# Reading the interface between a minibinder and a phosphopantetheinyl transferase

The target, a Streptomyces 4'-phosphopantetheinyl transferase domain-containing protein: MEVRRFRLDLPSPEVESLAGLLDVRERARLETLRSADHRRRFTVAHARARQVLGERLGLPPVRVRFRFGPHGKPGLDGDAETRRLHFSLTHSGELAVVALSLGREVGVDVERLDPSRDPVRFAARWFPPDESAWVAGVAAPDRLRGCLRLWTRKEACVKATGGRLVQGLALPVGTAPRPRTVDGPPGFPGPWTVMDLPAGPAHVGAVALEGARPFRLLERSTG

The starting binder, 64 residues long: MKEMLSDEEFKRASEHLEDIIRFFGFDYREEDAEIRRLGTSGDPEAKRLGGEKLDDAFNDFRDH

The predicted pose of the binder on its target:
């Protein structure tokens, strides 16, 4: 499976050029965003995803077509071979990531570290008790990173299923430094193979792939 | 067609959204007050619309 990383804070002329790649649905969603920074970052992230997908499909980015699952997970629209290419897009702050997988569903999540957050309260309210206790026991300078490691693992799994965000809060993903398989509670689709994604000093990330088979991350630079 | 939420489910989901917004530090939608108004109105059709808008807010956050 392949991962592509992008910076989102680009000069305005480049952002305007990339805006031309978005479809009518993406433009409508863009208009619901309050912040100019959020709108710029959304534009770049989705345009870069179209460029990556277009490259893989041999299509101009504007010709990439999407279909959506019951809860809004985007997938590629097209013939059976096209639909075997699974992808997941995530962005937080200035970083975006596109994950690509052939034949296996994929989810990816990244989150920017913001030291103003309260990870102990958040985990105590929503995470399984053993994970909440683990977060509270992490040394104070590392607590937020620990919390977001668990959060990104959960969100990557839930995104791979096409499920709702709230399903991930209680999903047990374990506290081990190198997670392997997430089975989830009865009725949760699975199993998932999960790996922490290196995302630099300002972010935390994870990727999840359908099934229990091990996989390797292939990292590519796109600019 | 989206699934209707009970009053308790709506309250819980709304608390999830509020905590997620607070923890991740952004308010990216103009509709948050309207979602709360619809979900607490007591009118079944208003509650249905509030639930749909709540689900949309979660999905928009996920794409942030």
């Amino acid at each position: 499976m392949e991962v592509r990383r992008f910076r989102l804070d680009l000069p305005s002329p480049e952002v305007e050029s990339l805006a031309g790649l978005l479809d009518v649905r993406e433009r409508a969603r863009l208009e619901t965003l309050r912040s100019a920074d959020h709108r710029r970052r959304f534009t770049v992230a989705h345009a870069r995803a179209r460029q990556v997908l277009g490259e893989r499909l041999g299509l101009p980015p504007v010709r990439v077509r999407f279909r959506f699952g019951p809860h809004g997970k985007p997938g590629l629209d097209g013939d059976a071979e096209t639909r075997r290419l699974h992808f997941s897009l995530t962005h937080s702050g200035e970083l975006a990531v596109v994950a690509l997988s052939l034949g296996r569903e994929v989810g990816v999540d990244v989150e920017r570290l913001d030291p103003s957050r309260d990870p102990v309260r958040f985990a105590a309210r929503w995470f399984p008790p053993d994970e909440s206790a683990w977060v509270a026991g992490v040394a104070a300078p590392d607590r937020l990173r620990g919390c977001l490691r668990l959060w990104t693992r959960k969100e990557a799994c839930v995104k791979a299923t096409g499920g709702r965000l709230v399903q991930g809060l209680a999903l047990p993903v374990g506290t081990a430094p190198r997670p392997r398989t997430v089975d989830g509670p009865p009725g949760f689709p699975g199993p998932w193979t999960v790996m922490d994604l290196p995302a630099g000093p300002a972010h935390v990330g994870a990727v999840a792939l359908e099934g229990a088979r091990p996989f390797r991350l292939l990292e590519r630079s796109t600019g | 067609m989206k699934e209707m939420l009970s009053d308790e489910e709506f309250k819980r989901a709304s608390e999830h959204l509020e905590d997620i917004i607070r923890f991740f530090g952004f308010d990216y939608r103009e509709e948050d007050a309207e979602i709360r108004r619809l979900g607490t109105s007591g009118d079944p059709e208003a509650k249905r619309l509030g639930g749909e808008k709540l689900d949309d807010a979660f999905n928009d956050f996920r794409d942030h």

Binder helix 1 lies against a hydrophobic patch that includes target F122, W126, W151 and L165, bordered by target R121 and R125. Helix 3 reaches a more polar area with target R29, E155 and R164. Below, residues belong to the binder unless assigned to the target.

All structures and binding outcomes here are computed predictions, not measurements. Each step is compared with the baseline, the best design so far.

## Helix 1 and the end of helix 3

What follows from D19→W and H64→R? In helix 1, D19 forms a salt bridge with target R125 and a hydrogen bond to target W126. The terminal H64 hydrogen-bonds to target H38.

The modelled interface improves greatly, and both replacements enter the baseline. W19 lies against target R121, F122, R125 and W126, while R64 pairs with target E111. The broad ring and the new salt bridge could each contribute.

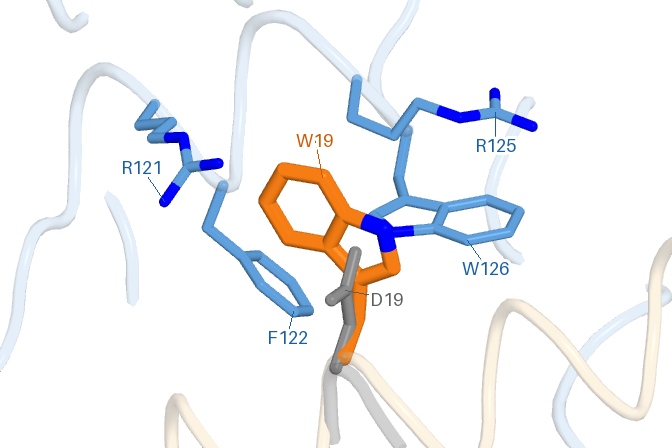
D19→W beside target R121, F122, R125 and W126, with the old side chain gray, the new one orange and target residues blue. These views use one predicted model apiece and draw its polar contacts as dashes; the discussion ignores those that don't recur across predictions.

How does the binder respond to F23→D, N59→G, R62→Q and D63→Y? F23 in helix 1 nestles among target P119, F122 and L148. In helix 3, N59 hydrogen-bonds to the backbone of target H71, while R62 and D63 pair with target E155 and R29, respectively.

The modelled interface deteriorates sharply, leaving no reliable placement for the binder. Putting a charge among hydrophobic residues and removing salt bridges are both plausible causes.

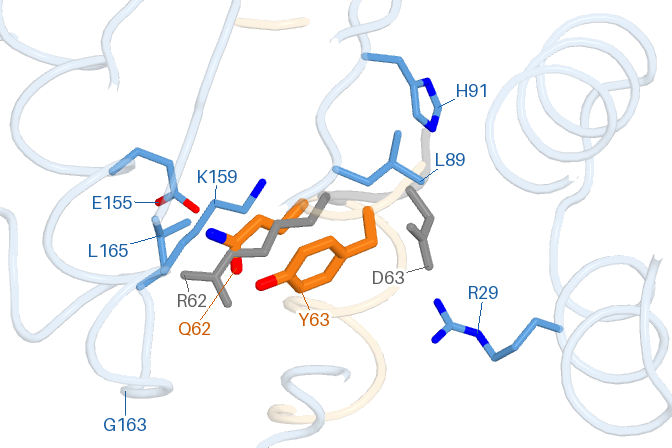
D63→Y and R62→Q, laid onto the earlier design's pose, near target R29, H91, E155 and K159.

What about L5→G, E15→K, E30→D and R62→G? Loop residue L5 touches target R164, E15 in helix 1 pairs with target R125, and R62 with target E155. E30 in helix 2 has no lasting contact.

A large deterioration follows, and the modelled binding position becomes uncertain. Lysine may repel target R125, while the glycines strip away contacting side chains and may loosen the backbone.

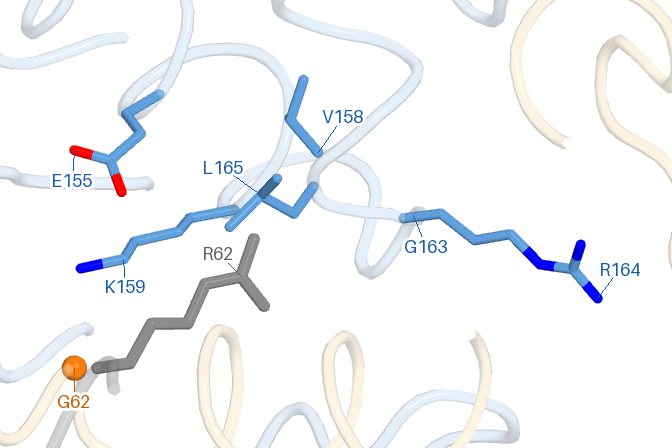
R62→G with target E155, V158, K159 and L165.

## Around target W126 and E155

What does H16→N do alone? From helix 1, H16 contacts target W126, W151, L165, V166 and L169.

The modelled interface deteriorates severely. Of those partners, N16 retains only target W126. A small polar amide probably covers this hydrophobic surface less well than the histidine ring.

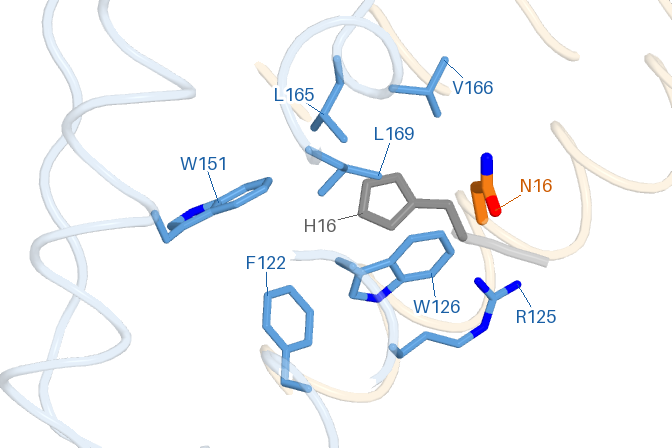
H16→N among target W126, W151, L165, V166 and L169.

How do W19→L and E31→N fare? W19 spans target R121, F122, R125 and W126, and E31 in helix 2 forms a salt bridge with target R34.

Together they cause a large deterioration in the modelled interface. L19 reaches target F122 and W126 but neither arginine, and N31 has no regular partner. Reduced coverage, the missing salt bridge or both may be responsible.

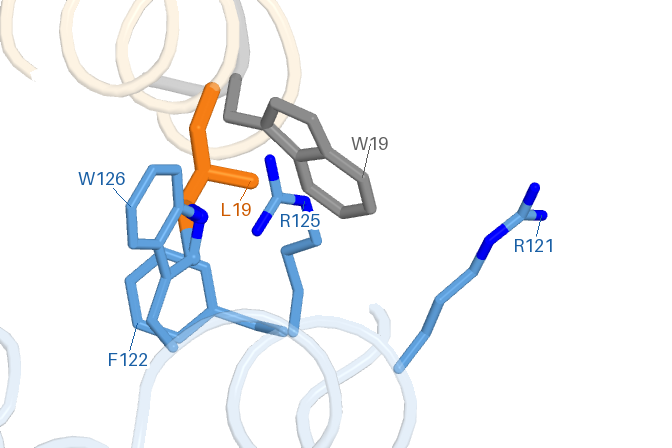
W19→L against target R121, F122, R125 and W126.

What happens in helix 3 with N59→Q and R62→E? N59 hydrogen-bonds to the backbone of target H71, and R62 pairs with target E155.

The modelled interface deteriorates. Q59 only grazes the target's H71 loop. E62 rests against target K159 and L165 but brings a negative charge near target E155, so repulsion may compound the lost hydrogen bonding.

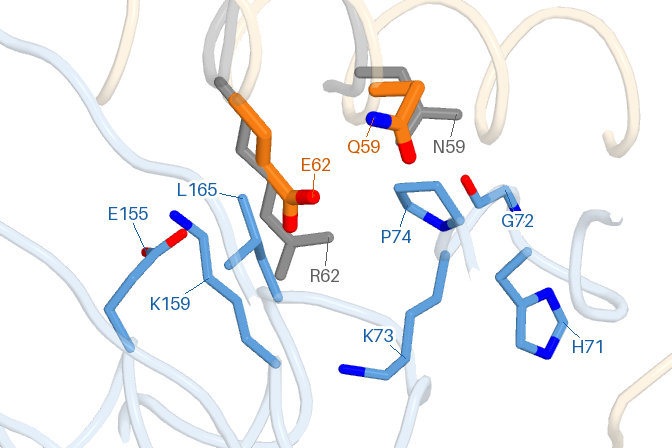
R62→E and N59→Q near target H71, E155, K159 and L165.

Do L5→I and E15→H make a difference? L5 leans on target R164, while E15 pairs with target R125 and touches target W126.

They do: the modelled interface deteriorates. I5 still meets target R164 and H15 still meets target W126, but the salt bridge is gone. That loss is a likely explanation, although neither replacement is tested alone.

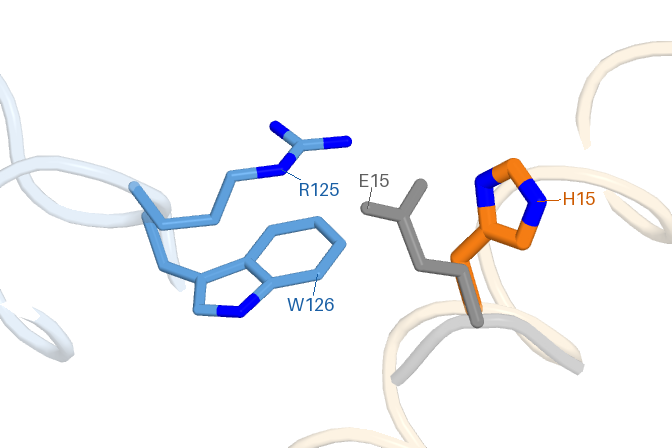
E15→H beside target R125 and W126.

What comes of combining E15→D, W19→Y, F23→I and D55→I? E15 and helix 3's D55 pair with target R125 and R164, respectively. The rings of W19 and F23 both contact target F122 and its neighbours.

The modelled interface deteriorates greatly, with no dependable pose from which to read contacts. Shorter side chains along helix 1 may fall short of their partners, and isoleucine cannot supply the charge of D55.

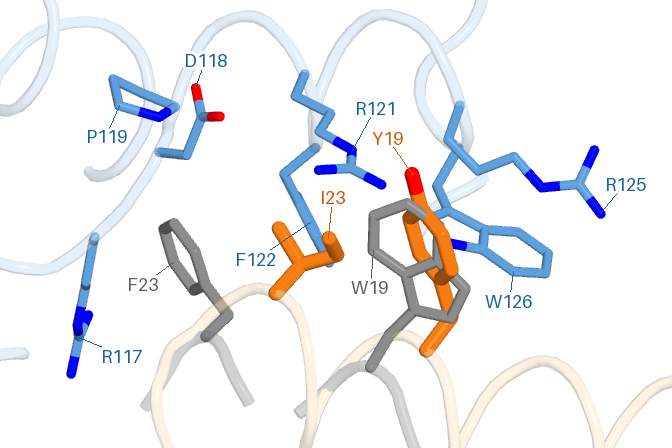
F23→I and W19→Y with target P119, F122, R125 and W126.

What is the effect of H16→L? The histidine sits against target W126, W151, L165, V166 and L169.

The modelled interface improves, and L16 joins the baseline. Leucine keeps these partners except target W151, so the gain seems to come from better-matched chemistry. A nonpolar side chain suiting this hydrophobic patch would also explain why asparagine does poorly.

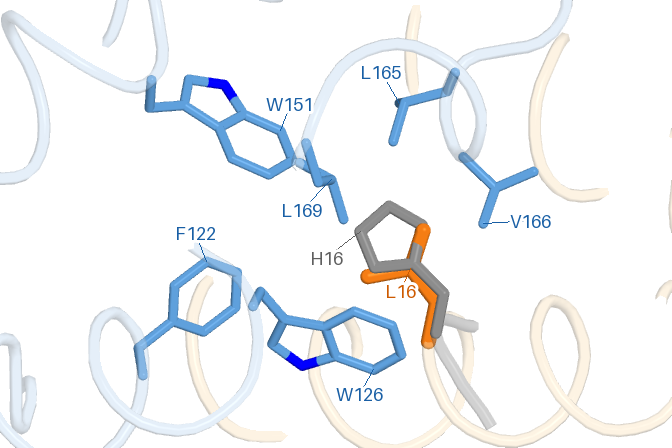
H16→L among target W126, W151, L165, V166 and L169.

## Helix 1 and the N-terminal loop

Where do E15→R and F23→I lead? E15 has its salt bridge to target R125, and F23 contacts target R117, D118, P119, F122 and L148.

The result is a steep deterioration of the modelled interface. R15 puts a positive charge near target R125, and I23 merely brushes target R117, D118 and F122. Repulsion and looser packing probably both matter.

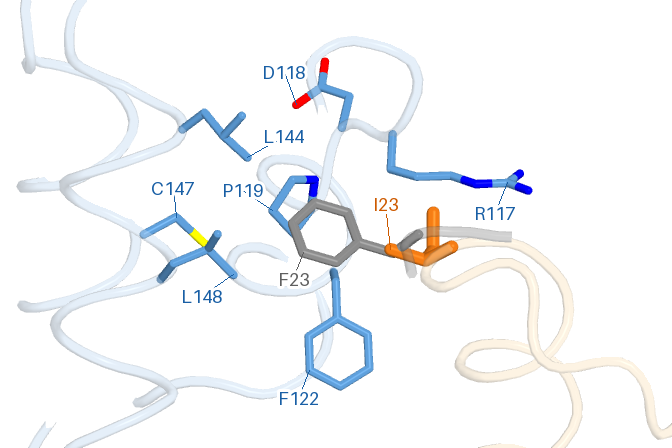
F23→I near target R117, D118, P119, F122 and L148.

What if W19→D restores the starting residue? The tryptophan covers target R121, F122, R125 and W126.

The modelled interface deteriorates. D19 regains its salt bridge to target R125 and hydrogen bond to target W126, but misses target R121. This isolated replacement suggests that broad packing is worth more here than those polar bonds.

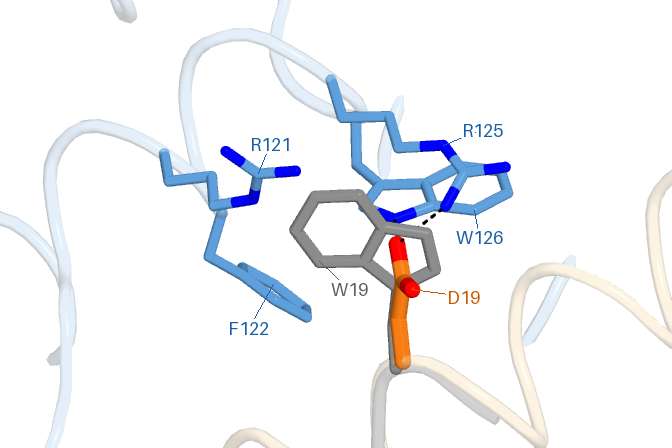
W19→D beside target R121, F122, R125 and W126.

Does K2→P matter? K2, in the N-terminal loop, makes no persistent contact with the target.

The modelled interface is essentially unchanged, and the baseline keeps K2. Proline only skims target P70 and H71, as might be expected of a peripheral position.

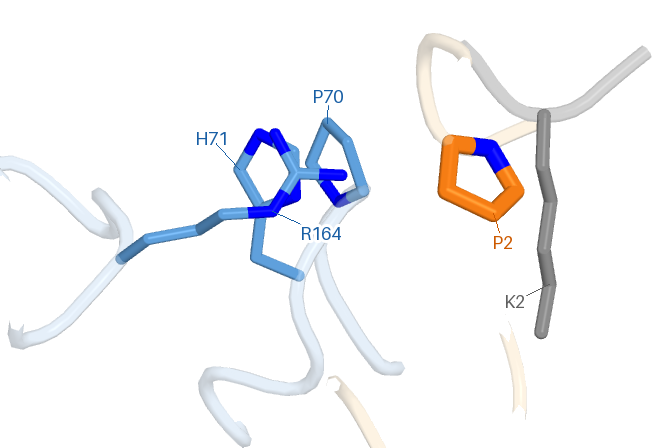
K2→P near target P70, H71 and R164.

How do R12→W, L16→P, F23→L and E31→R act together? R12 and L16 in helix 1 both touch target W126 and V166. F23 extends to target L148, and E31 pairs with target R34.

Here the modelled interface deteriorates heavily. W12 loses target V166, P16 loses target L165, L23 no longer reaches target L148, and R31 lacks the salt bridge. Proline, though nonpolar, may also distort helix 1. These effects cannot be separated.

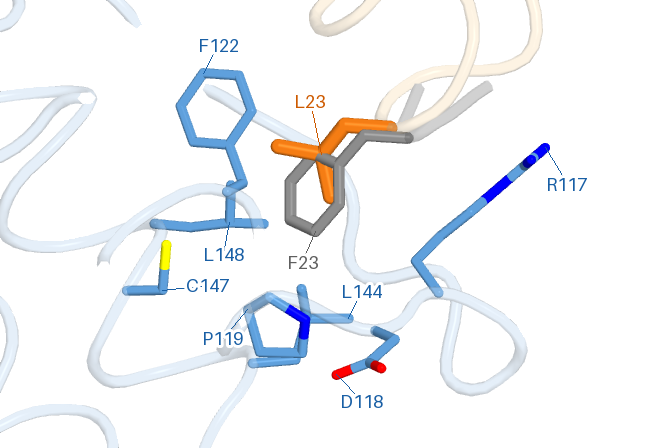
F23→L with target R117, P119, F122 and L148.

## The charged rim and helix 3

What does the charge reversal R22→E bring? In the baseline, R22 of helix 1 has no consistent target partner.

The modelled interface stays about level, so the replacement is not adopted. E22 makes only glancing contact with target R121, probably too little for the opposite charges to help.

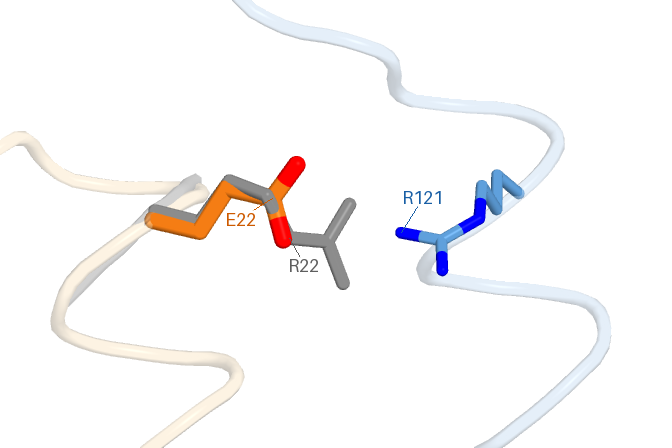
R22→E beside target R121.

What happens when K2→P and R22→E accompany D32→A and D60→V? D60 in helix 3 pairs with target R29, whereas K2, R22 and helix 2's D32 have no stable target contacts.

The modelled interface improves, and all four replacements pass into the baseline. V60 rests against target R29, which gains a salt bridge with D56, and R64 now touches target H38. P2 grazes target P70, while E22 and A32 remain unengaged. The rearrangement around target R29 may explain the gain, but neither V60 nor A32 is tested alone.

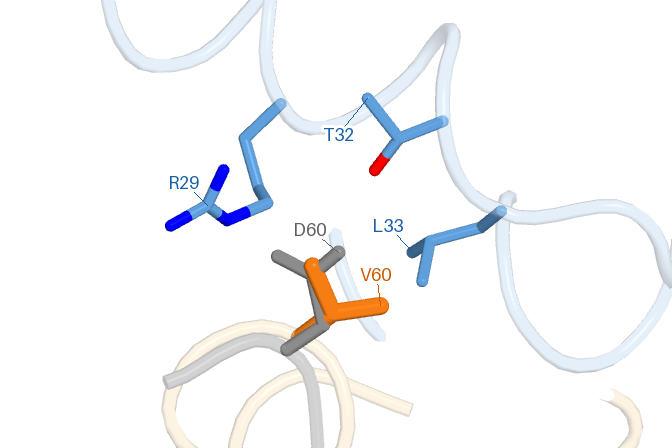
D60→V with target R29, T32 and L33.

How does the design take W19→F, E31→D, R62→Y and D63→Q? W19 covers target R121, F122, R125 and W126. E31, R62 and D63 pair with target R34, E155 and R29, respectively.

The modelled interface deteriorates substantially. F19 keeps only target R121 and W126, and D31 disengages. Y62 hydrogen-bonds to the backbone of target G163, and the backbone of Q63 to target H46 and H91. These bonds apparently cannot offset the lost salt bridges and packing.

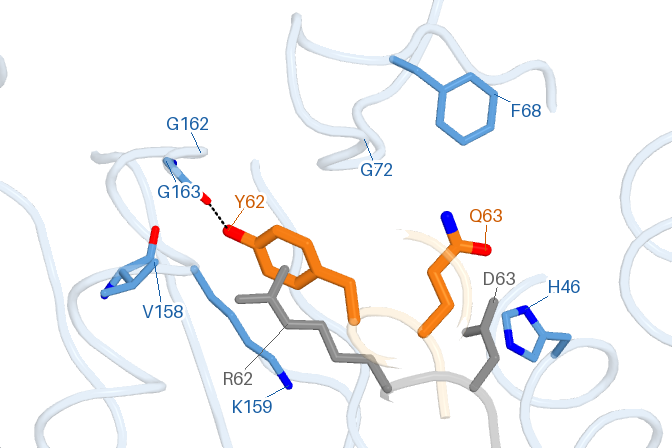
R62→Y and D63→Q near target H46, K159 and G163.

## The whole interface

The best-ranked design of the series: MPEMLSDEEFKRASELLEWIIEFFGFDYREEAAEIRRLGTSGDPEAKRLGGEKLDDAFNVFRDR

It carries K2→P, H16→L, D19→W, R22→E, D32→A, D60→V and H64→R, and its modelled interface is confidently predicted and greatly improved over the start.

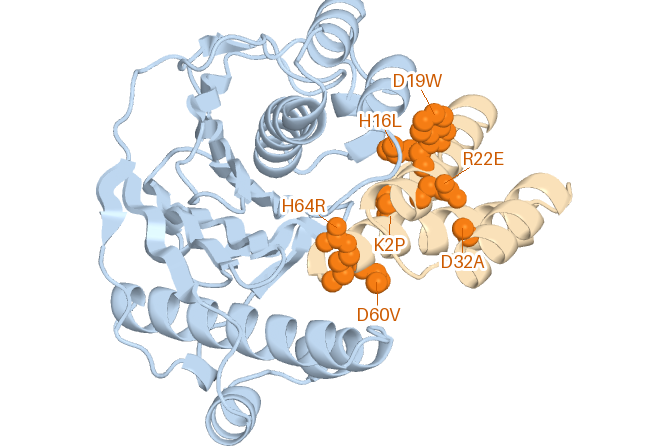
The final complex, with the target pale blue, the binder pale orange and side chains that differ from the start as orange spheres.

The predictions favor a hydrophobic face on helix 1. Single replacements give the clearest evidence, supporting leucine at position 16 against target L165, V166 and L169, and tryptophan at 19 across target R121, F122, R125 and W126. Phenylalanine at 23 also appears preferred, though it changes only alongside other residues. I20, F24 and F61 contact target W151 but are untested.

Around that face, the predictions favor complementary charges: E15 for target R125, E31 for target R34, R62 for target E155, D63 for target R29 and R64 for target E111. Support for these, and for valine at 60, comes from combined steps, while positions 2 and 22 appear tolerant. The patterns to avoid are a small polar residue at 16, smaller side chains at 19 or 23, proline within helix 1, and charges at 15 or 62 that match the target residue opposite.